A helical minibinder against a clostridial sigma-70 region 2 domain

A methionine on one of the target's helices lies at the middle of the site considered here, with a tyrosine one turn along and an aspartate- and asparagine-rich loop nearby. The target is an RNA polymerase sigma-70 region 2 domain-containing protein from Clostridium, and the binder is a 65-residue minibinder. All structures are models, and every effect on binding is computed from them rather than measured.

Target sequence: MLENINEQVMIIKNDKERVSLFINEYKQFIIAYCNKSLKRYIDINNDDEYSIALMAFYESIKSYDISKGSFFSYAQRVIKFRLIDYYRKNKTLLNEKSIEEDKENKDKFF

Starting binder: MLEEVLERIRRLFDYLLKNKDKITVRQAWDMLMQILNENPGLSSSSRREVKKLIREKLEEWIAQQ

Folding the sequences together gives this model.
Amino acid sequence: MLENINEQVMIIKNDKERVSLFINEYKQFIIAYCNKSLKRYIDINNDDEYSIALMAFYESIKSYDISKGSFFSYAQRVIKFRLIDYYRKNKTLLNEKSIEEDKENKDKFF
Amino acid sequence: MLEEVLERIRRLFDYLLKNKDKITVRQAWDMLMQILNENPGLSSSSRREVKKLIREKLEEWIAQQ
Repeated sequence: MLENINEQVMIIKNDKERVSLFINEYKQFIIAYCNKSLKRYIDINNDDEYSIALMAFYESIKSYDISKGSFFSYAQRVIKFRLIDYYRKNKTLLNEKSIEEDKENKDKFF
Repeated sequence: MLEEVLERIRRLFDYLLKNKDKITVRQAWDMLMQILNENPGLSSSSRREVKKLIREKLEEWIAQQ
């Protein structure tokens, strides 16, 4: 039984079955982070964000080392950046950013 | 049209698995999603079924890496 998640990730990262089991064990972490980031409950069967976050979590396991800090903090940062990149490529994110930019850019006071 | 799209996804996934050491998981996901994007006339429920299959295939791909 491993007490340290960071060490657990370092041990399992090159064993595909253990990585798969680890991801299944922490699916609720992935879902919870997506819900928090999007401020809504995601549908894992329809929302691309779940698949993006799942891939990012997998990539985090493969690229993790102790210099990255705690594993879950590292994984959250990777998920965040992949979601931002996904939104930038899809104009839905650009539309949401344009709304925010309109607030920032144009506070016309006439 | 739904069944044809689902079958195309299954066939592409089988090909990607045979070549999994040549592609990344993100490349695999992008290629599967392209099939959905080429079929914009699908109903919302059909698009959901296609996305569900793609997600299931992504999980299978990860488990076999």

Each mutant is built from, and compared with, the best binder so far, called the working design. Substitutions are always in the binder.

1. R26W and W29Y alter the second helix, where Arg26 touches target Met55 near the like-charged Lys89, and Trp29 lies against target Asp48, Ser51, Ile52 and Met55. The binder bearing both is predicted to outperform the starting design and becomes the working design. Trp26 covers target Ile52, Met55, Ala56 and Arg82 and hydrogen-bonds to Glu59, while Tyr29 keeps Ser51 and Met55. Broader packing and reduced repulsion may explain the gain, though neither substitution is isolated.

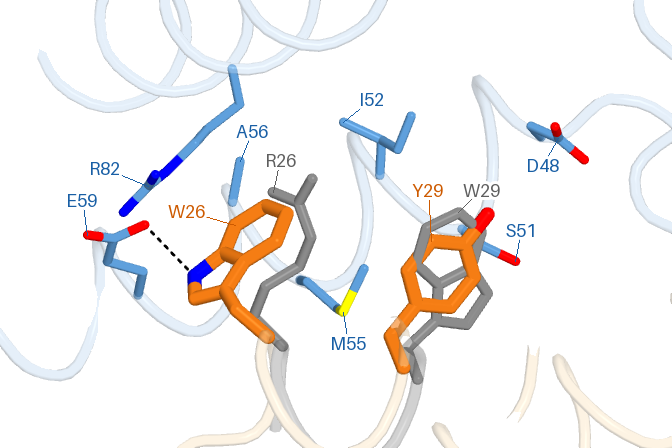
R26W and W29Y near target Ser51, Ile52, Met55 and Arg82, with old side chains gray, new ones orange and target residues blue. Each close-up shows one of several predicted models, with close polar atoms joined by dashes; the text goes by what most predictions agree on, which may be fewer bonds.

2. R55Q and L58I change the third helix. Arg55 hydrogen-bonds to target Asn45 and the Ile44 backbone and rests against Ile44 and Tyr50, while Leu58 touches target Met55. When the pair is introduced, predicted binding declines. Ile58 retains its contact, but Gln55 loses target Asn45, as do the binder's Arg48 and Lys52. A looser hold on the loop is the likely cost, although either substitution could contribute.

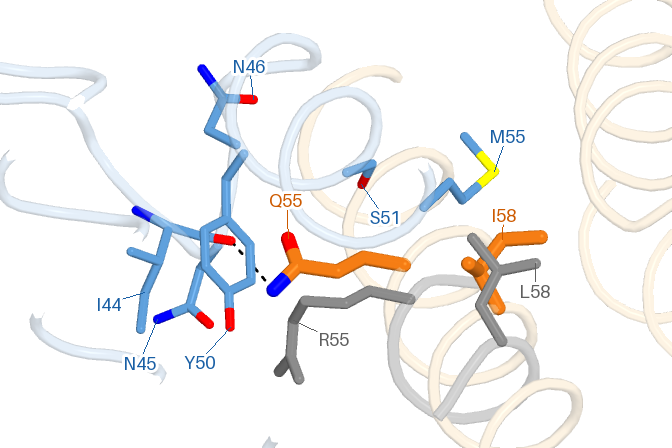
R55Q and L58I near target Ile44, Asn45, Tyr50 and Met55.

3. W26Y and Y29R replace the aromatic residues flanking target Met55. Their predicted effect is unfavorable. Arg29 adds a salt bridge to target Asp48, and Tyr26 hydrogen-bonds to target Glu59, Arg82 and the Ala56 backbone, but no longer packs against Ile52 or Ala56. The added polar bonds apparently fail to repay the lost nonpolar contact.

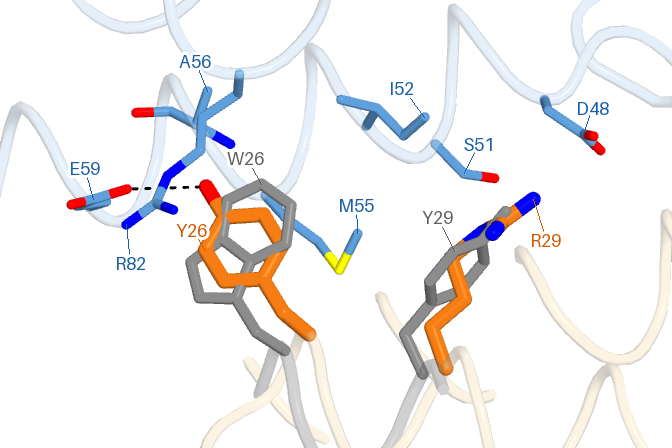
W26Y and Y29R near target Asp48, Ile52, Met55, Glu59 and Arg82.

4. T24D changes a loop threonine with no persistent target contact. The mutant is predicted to perform like the working design and is not retained. Asp24 also stays clear of the target, which probably explains the indifference.

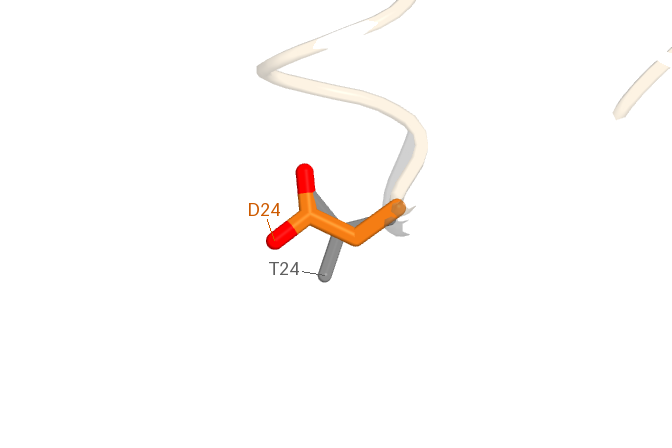
T24D, with no target residue close enough to draw.

5. W26Y and L58P replace Trp26, which spans target Ile52, Met55, Ala56 and Arg82, and Leu58, which touches target Met55. With both introduced, predicted binding falls sharply, and the binder cannot be placed reliably. Tyr26 still allowed a defined complex in mutant 3, so suspicion falls on proline, which lacks the backbone amide hydrogen a helix needs.

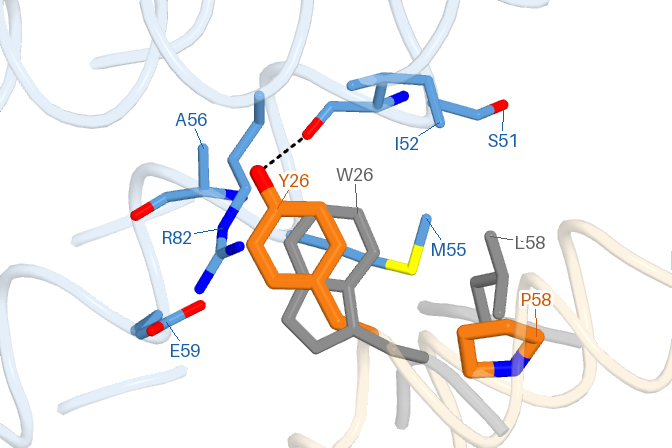
W26Y and L58P near target Ser51, Ile52, Met55 and Arg82.

6. K51H replaces a lysine that forms a salt bridge with target Asp48 and both touches Asn46 and hydrogen-bonds to its backbone. The computed effect is unfavorable. His51 preserves the interactions with target Asn46 but not the bridge, probably because histidine is shorter and mostly uncharged.

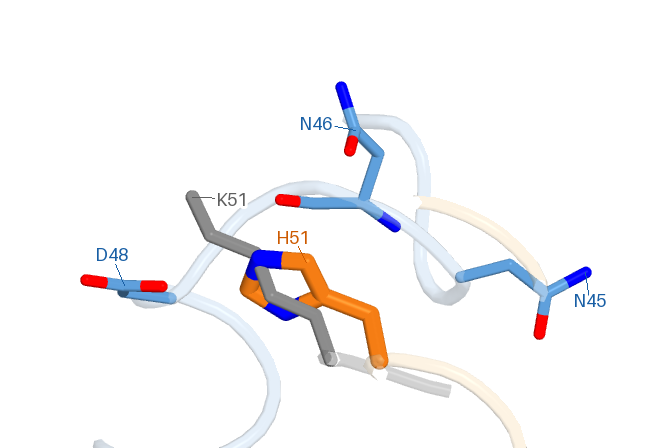
K51H near target Asn45, Asn46 and Asp48.

7. K52I alters a residue that lies against target Asn45 and shares a backbone hydrogen bond with it. The binder bearing it is predicted to match the working design, which stays unchanged. Ile52 still touches target Asn45, and although the hydrogen bond and some neighboring packing disappear, neither these nor the charge seem essential.

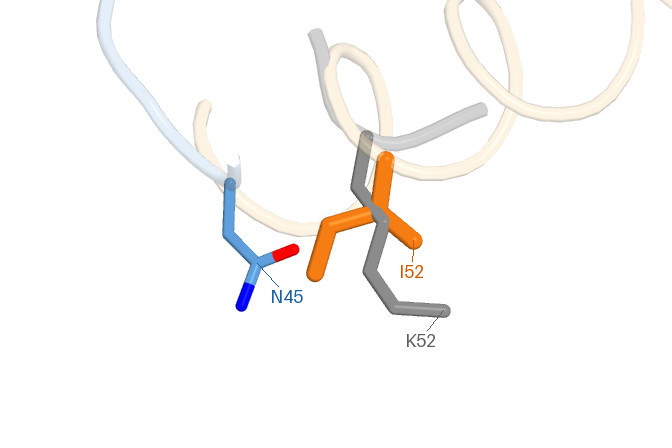
K52I beside target Asn45.

8. W61F replaces a third-helix tryptophan that makes no lasting contact with the target. When it is introduced, predicted binding improves, and this mutant becomes the working design. Phe61 makes no steady contact either. Elsewhere, binder Val25 regains target Tyr58 and binder Leu58 regains target Ser51, both lost in mutant 1, while binder Lys52 gives up its backbone hydrogen bond. The smaller ring may let the helices settle differently, but no direct contact explains the gain.

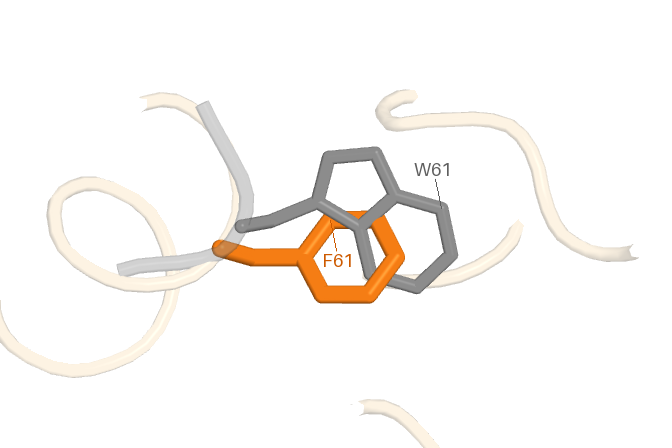
W61F, with no target residue close enough to draw.

9. I62F exchanges an isoleucine seated against target Leu54 and Tyr58. The predicted effect is strongly unfavorable. Phe62 keeps both partners and also reaches target Met55, while binder Arg48 loses target Asn45. These contacts hardly account for so large a decline; the rigid ring may be too bulky for the space.

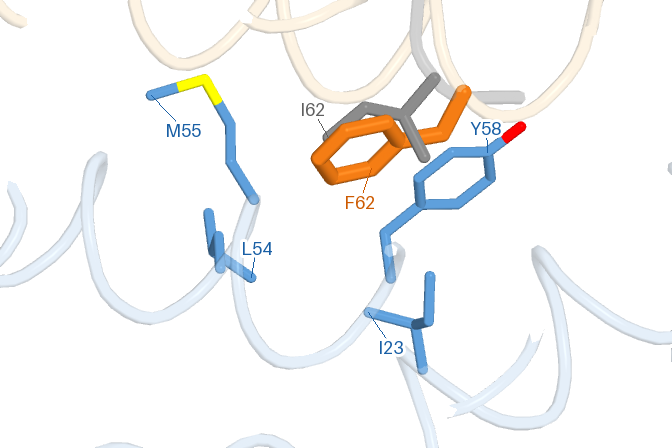
I62F near target Ile23, Leu54, Met55 and Tyr58.

10. E59I removes a glutamate that pairs with target Lys27 and touches Leu54. The mutant is predicted to underperform the working design. Ile59 keeps target Leu54 but cannot form the salt bridge, and binder Arg48, Arg55 and Ile62 each lose some packing. The acid probably matters, perhaps also by offsetting the like charges of target Lys27 and binder Arg55.

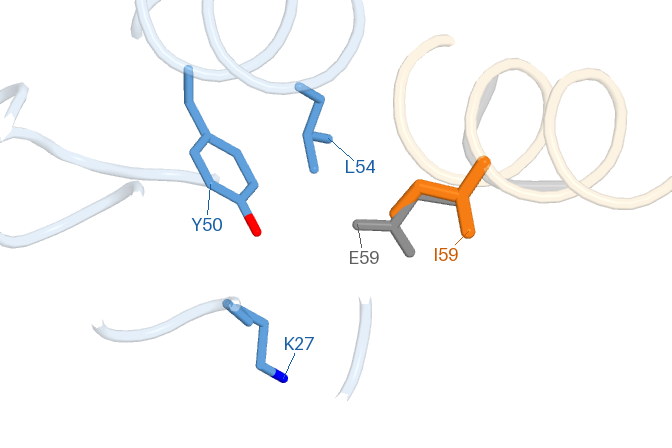
E59I near target Lys27, Tyr50 and Leu54.

11. L58W and E59Q change adjacent residues: Leu58, against target Ser51 and Met55, and Glu59, paired with target Lys27. When both are introduced, predicted binding drops steeply and no dependable arrangement of the complex emerges. Losing the acid was less damaging in mutant 10, which suggests that tryptophan crowds the interface, though it is not tested alone.

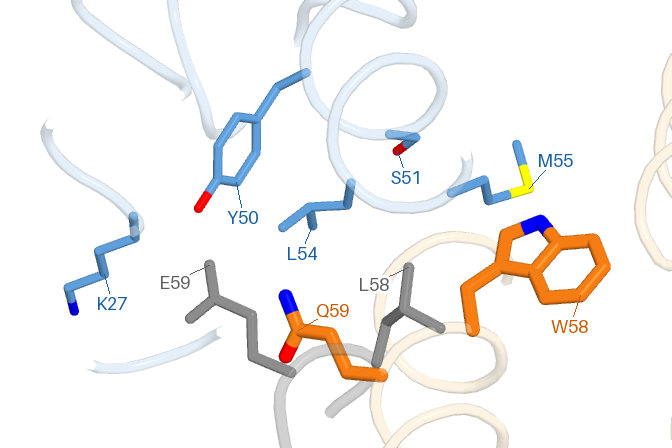
L58W and E59Q near target Lys27, Ser51, Leu54 and Met55.

12. R48Q and Q65R act at opposite ends of the interface. Arg48 forms a salt bridge with target Asp43 and touches Asn45 and Asn46, while Gln65 rests on target Tyr58. The combined effect is predicted to be unfavorable. Arg65 keeps its contact, whereas Gln48 retains only target Asn46, making the lost bridge the likelier cause.

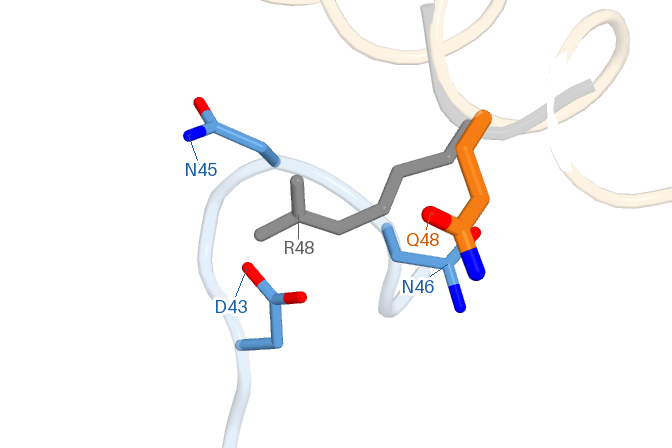
R48Q near target Asp43, Asn45 and Asn46.

13. R55Y replaces the arginine that engages target Ile44, Asn45 and Tyr50. The binder bearing it is predicted to fall far below the working design. Tyr55 leaves target Ile44 and Tyr50 for Asn45, Asn46, Asp47 and Ser51, and hydrogen-bonds to Asp48, whose salt bridge with binder Lys51 disappears. The ring seems to disrupt the loop contacts that the long, flexible arginine supports.

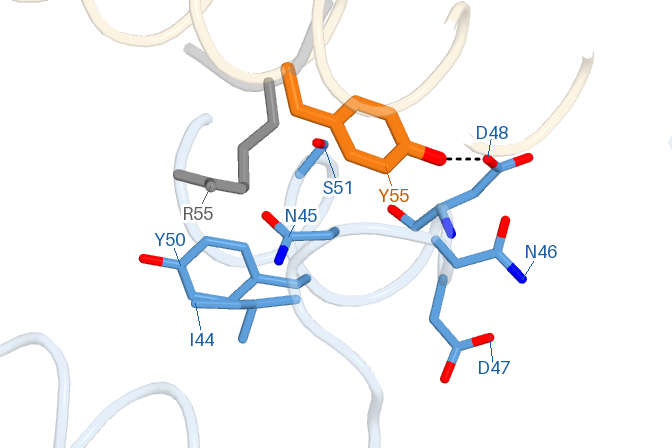
R55Y near target Ile44, Asn45, Asp48, Tyr50 and Ser51.

14. W26F shrinks the ring that covers target Ile52, Met55, Ala56 and Arg82. When it is introduced, predicted binding holds steady, and the working design keeps tryptophan. Phe26 touches target Met55, Glu59 and Arg82, so a smaller aromatic appears sufficient. Losing target Ile52 and Ala56 is evidently tolerable here, which shifts suspicion in mutant 3 toward the tyrosine hydroxyl or Arg29.

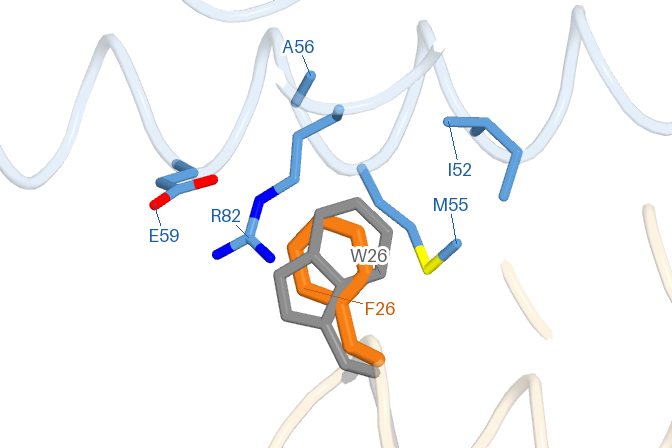
W26F near target Ile52, Met55, Ala56, Glu59 and Arg82.

15. K20R and R48E replace Lys20, near the like-charged target Lys16, and Arg48, the partner of target Asp43. The computed effect is unfavorable. Arg20 leaves the existing repulsion in place, while Glu48 faces target Asp43 with a like charge and loses Asn45. As in mutant 12, the missing bridge is the plausible cause, though again it is not isolated.

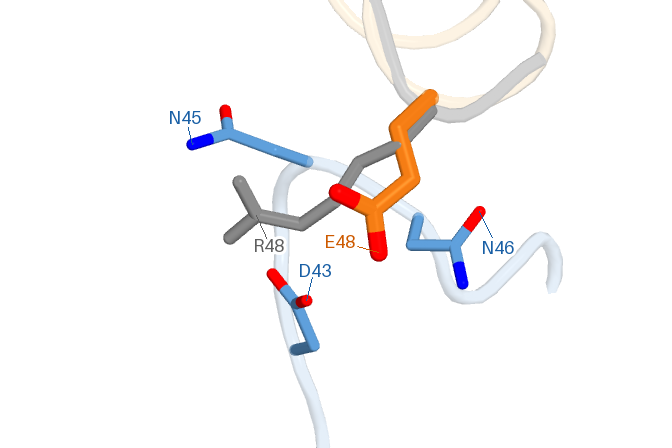
R48E near target Asp43, Asn45 and Asn46.

16. Q64D changes a glutamine that only grazes target Lys16. The mutant is predicted to perform like the working design and is set aside. Asp64 forms a salt bridge with that lysine, but an exposed pair at the rim may gain little over contact with water.

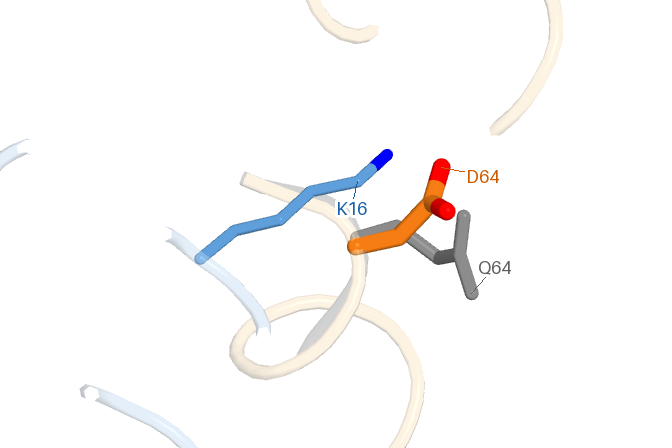
Q64D beside target Lys16.

17. E7A and Q64A trim Glu7, which has no steady target contact, and Gln64, which brushes target Lys16. When both are introduced, predicted binding is essentially unchanged, and neither is kept. The alanines are similarly remote from the target, suggesting that both positions are peripheral.

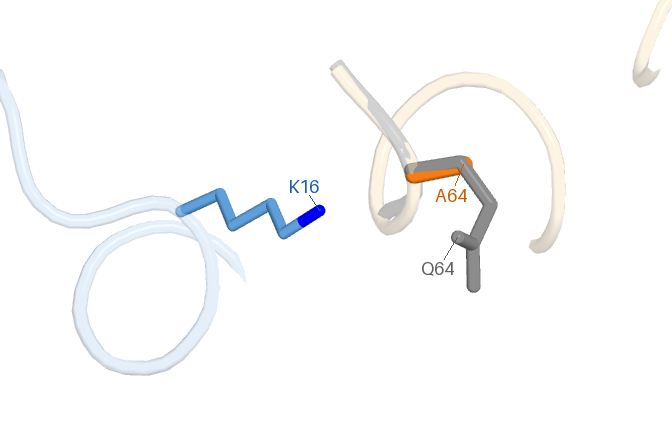
Q64A beside target Lys16.

The best design overall is mutant 8, carrying R26W, W29Y and W61F. Its interface is modelled with confidence, and it is predicted to bind far better than the starting binder.

Final binder: MLEEVLERIRRLFDYLLKNKDKITVWQAYDMLMQILNENPGLSSSSRREVKKLIREKLEEFIAQQ

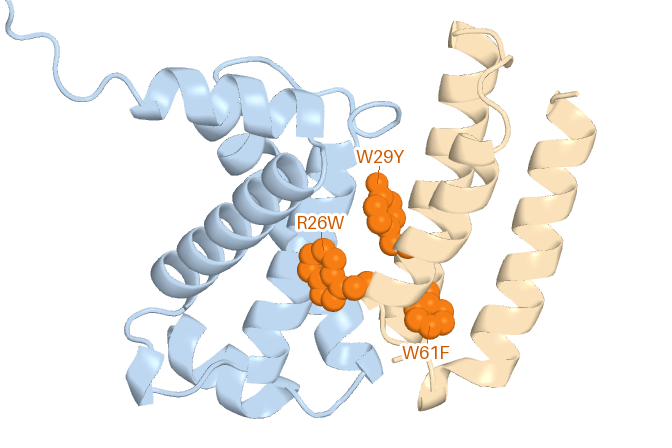
The final complex, with the target pale blue, the binder pale orange and the side chains that differ from the start as orange spheres.

The predictions favor a close nonpolar fit around target Met55, Leu54 and Tyr58. In the binder, this means tryptophan or phenylalanine at 26, Tyr29 beside it, and the moderately sized aliphatic residues Val25, Leu58 and Ile62. Behind the interface, phenylalanine is preferred to tryptophan at 61.

Around this patch, the predictions favor complementary charges and hydrogen bonds: binder Arg48 for target Asp43, binder Lys51 for target Asp48, binder Glu59 for target Lys27, and binder Arg55 for the target loop at Ile44 and Asn45. Binder positions 7, 24, 52 and 64 tolerate the changes tried. The models argue against removing those three salt bridges, against aromatic rings at binder positions 55 and 62, and probably against proline or tryptophan at 58. Added contacts alone do not ensure better predicted binding.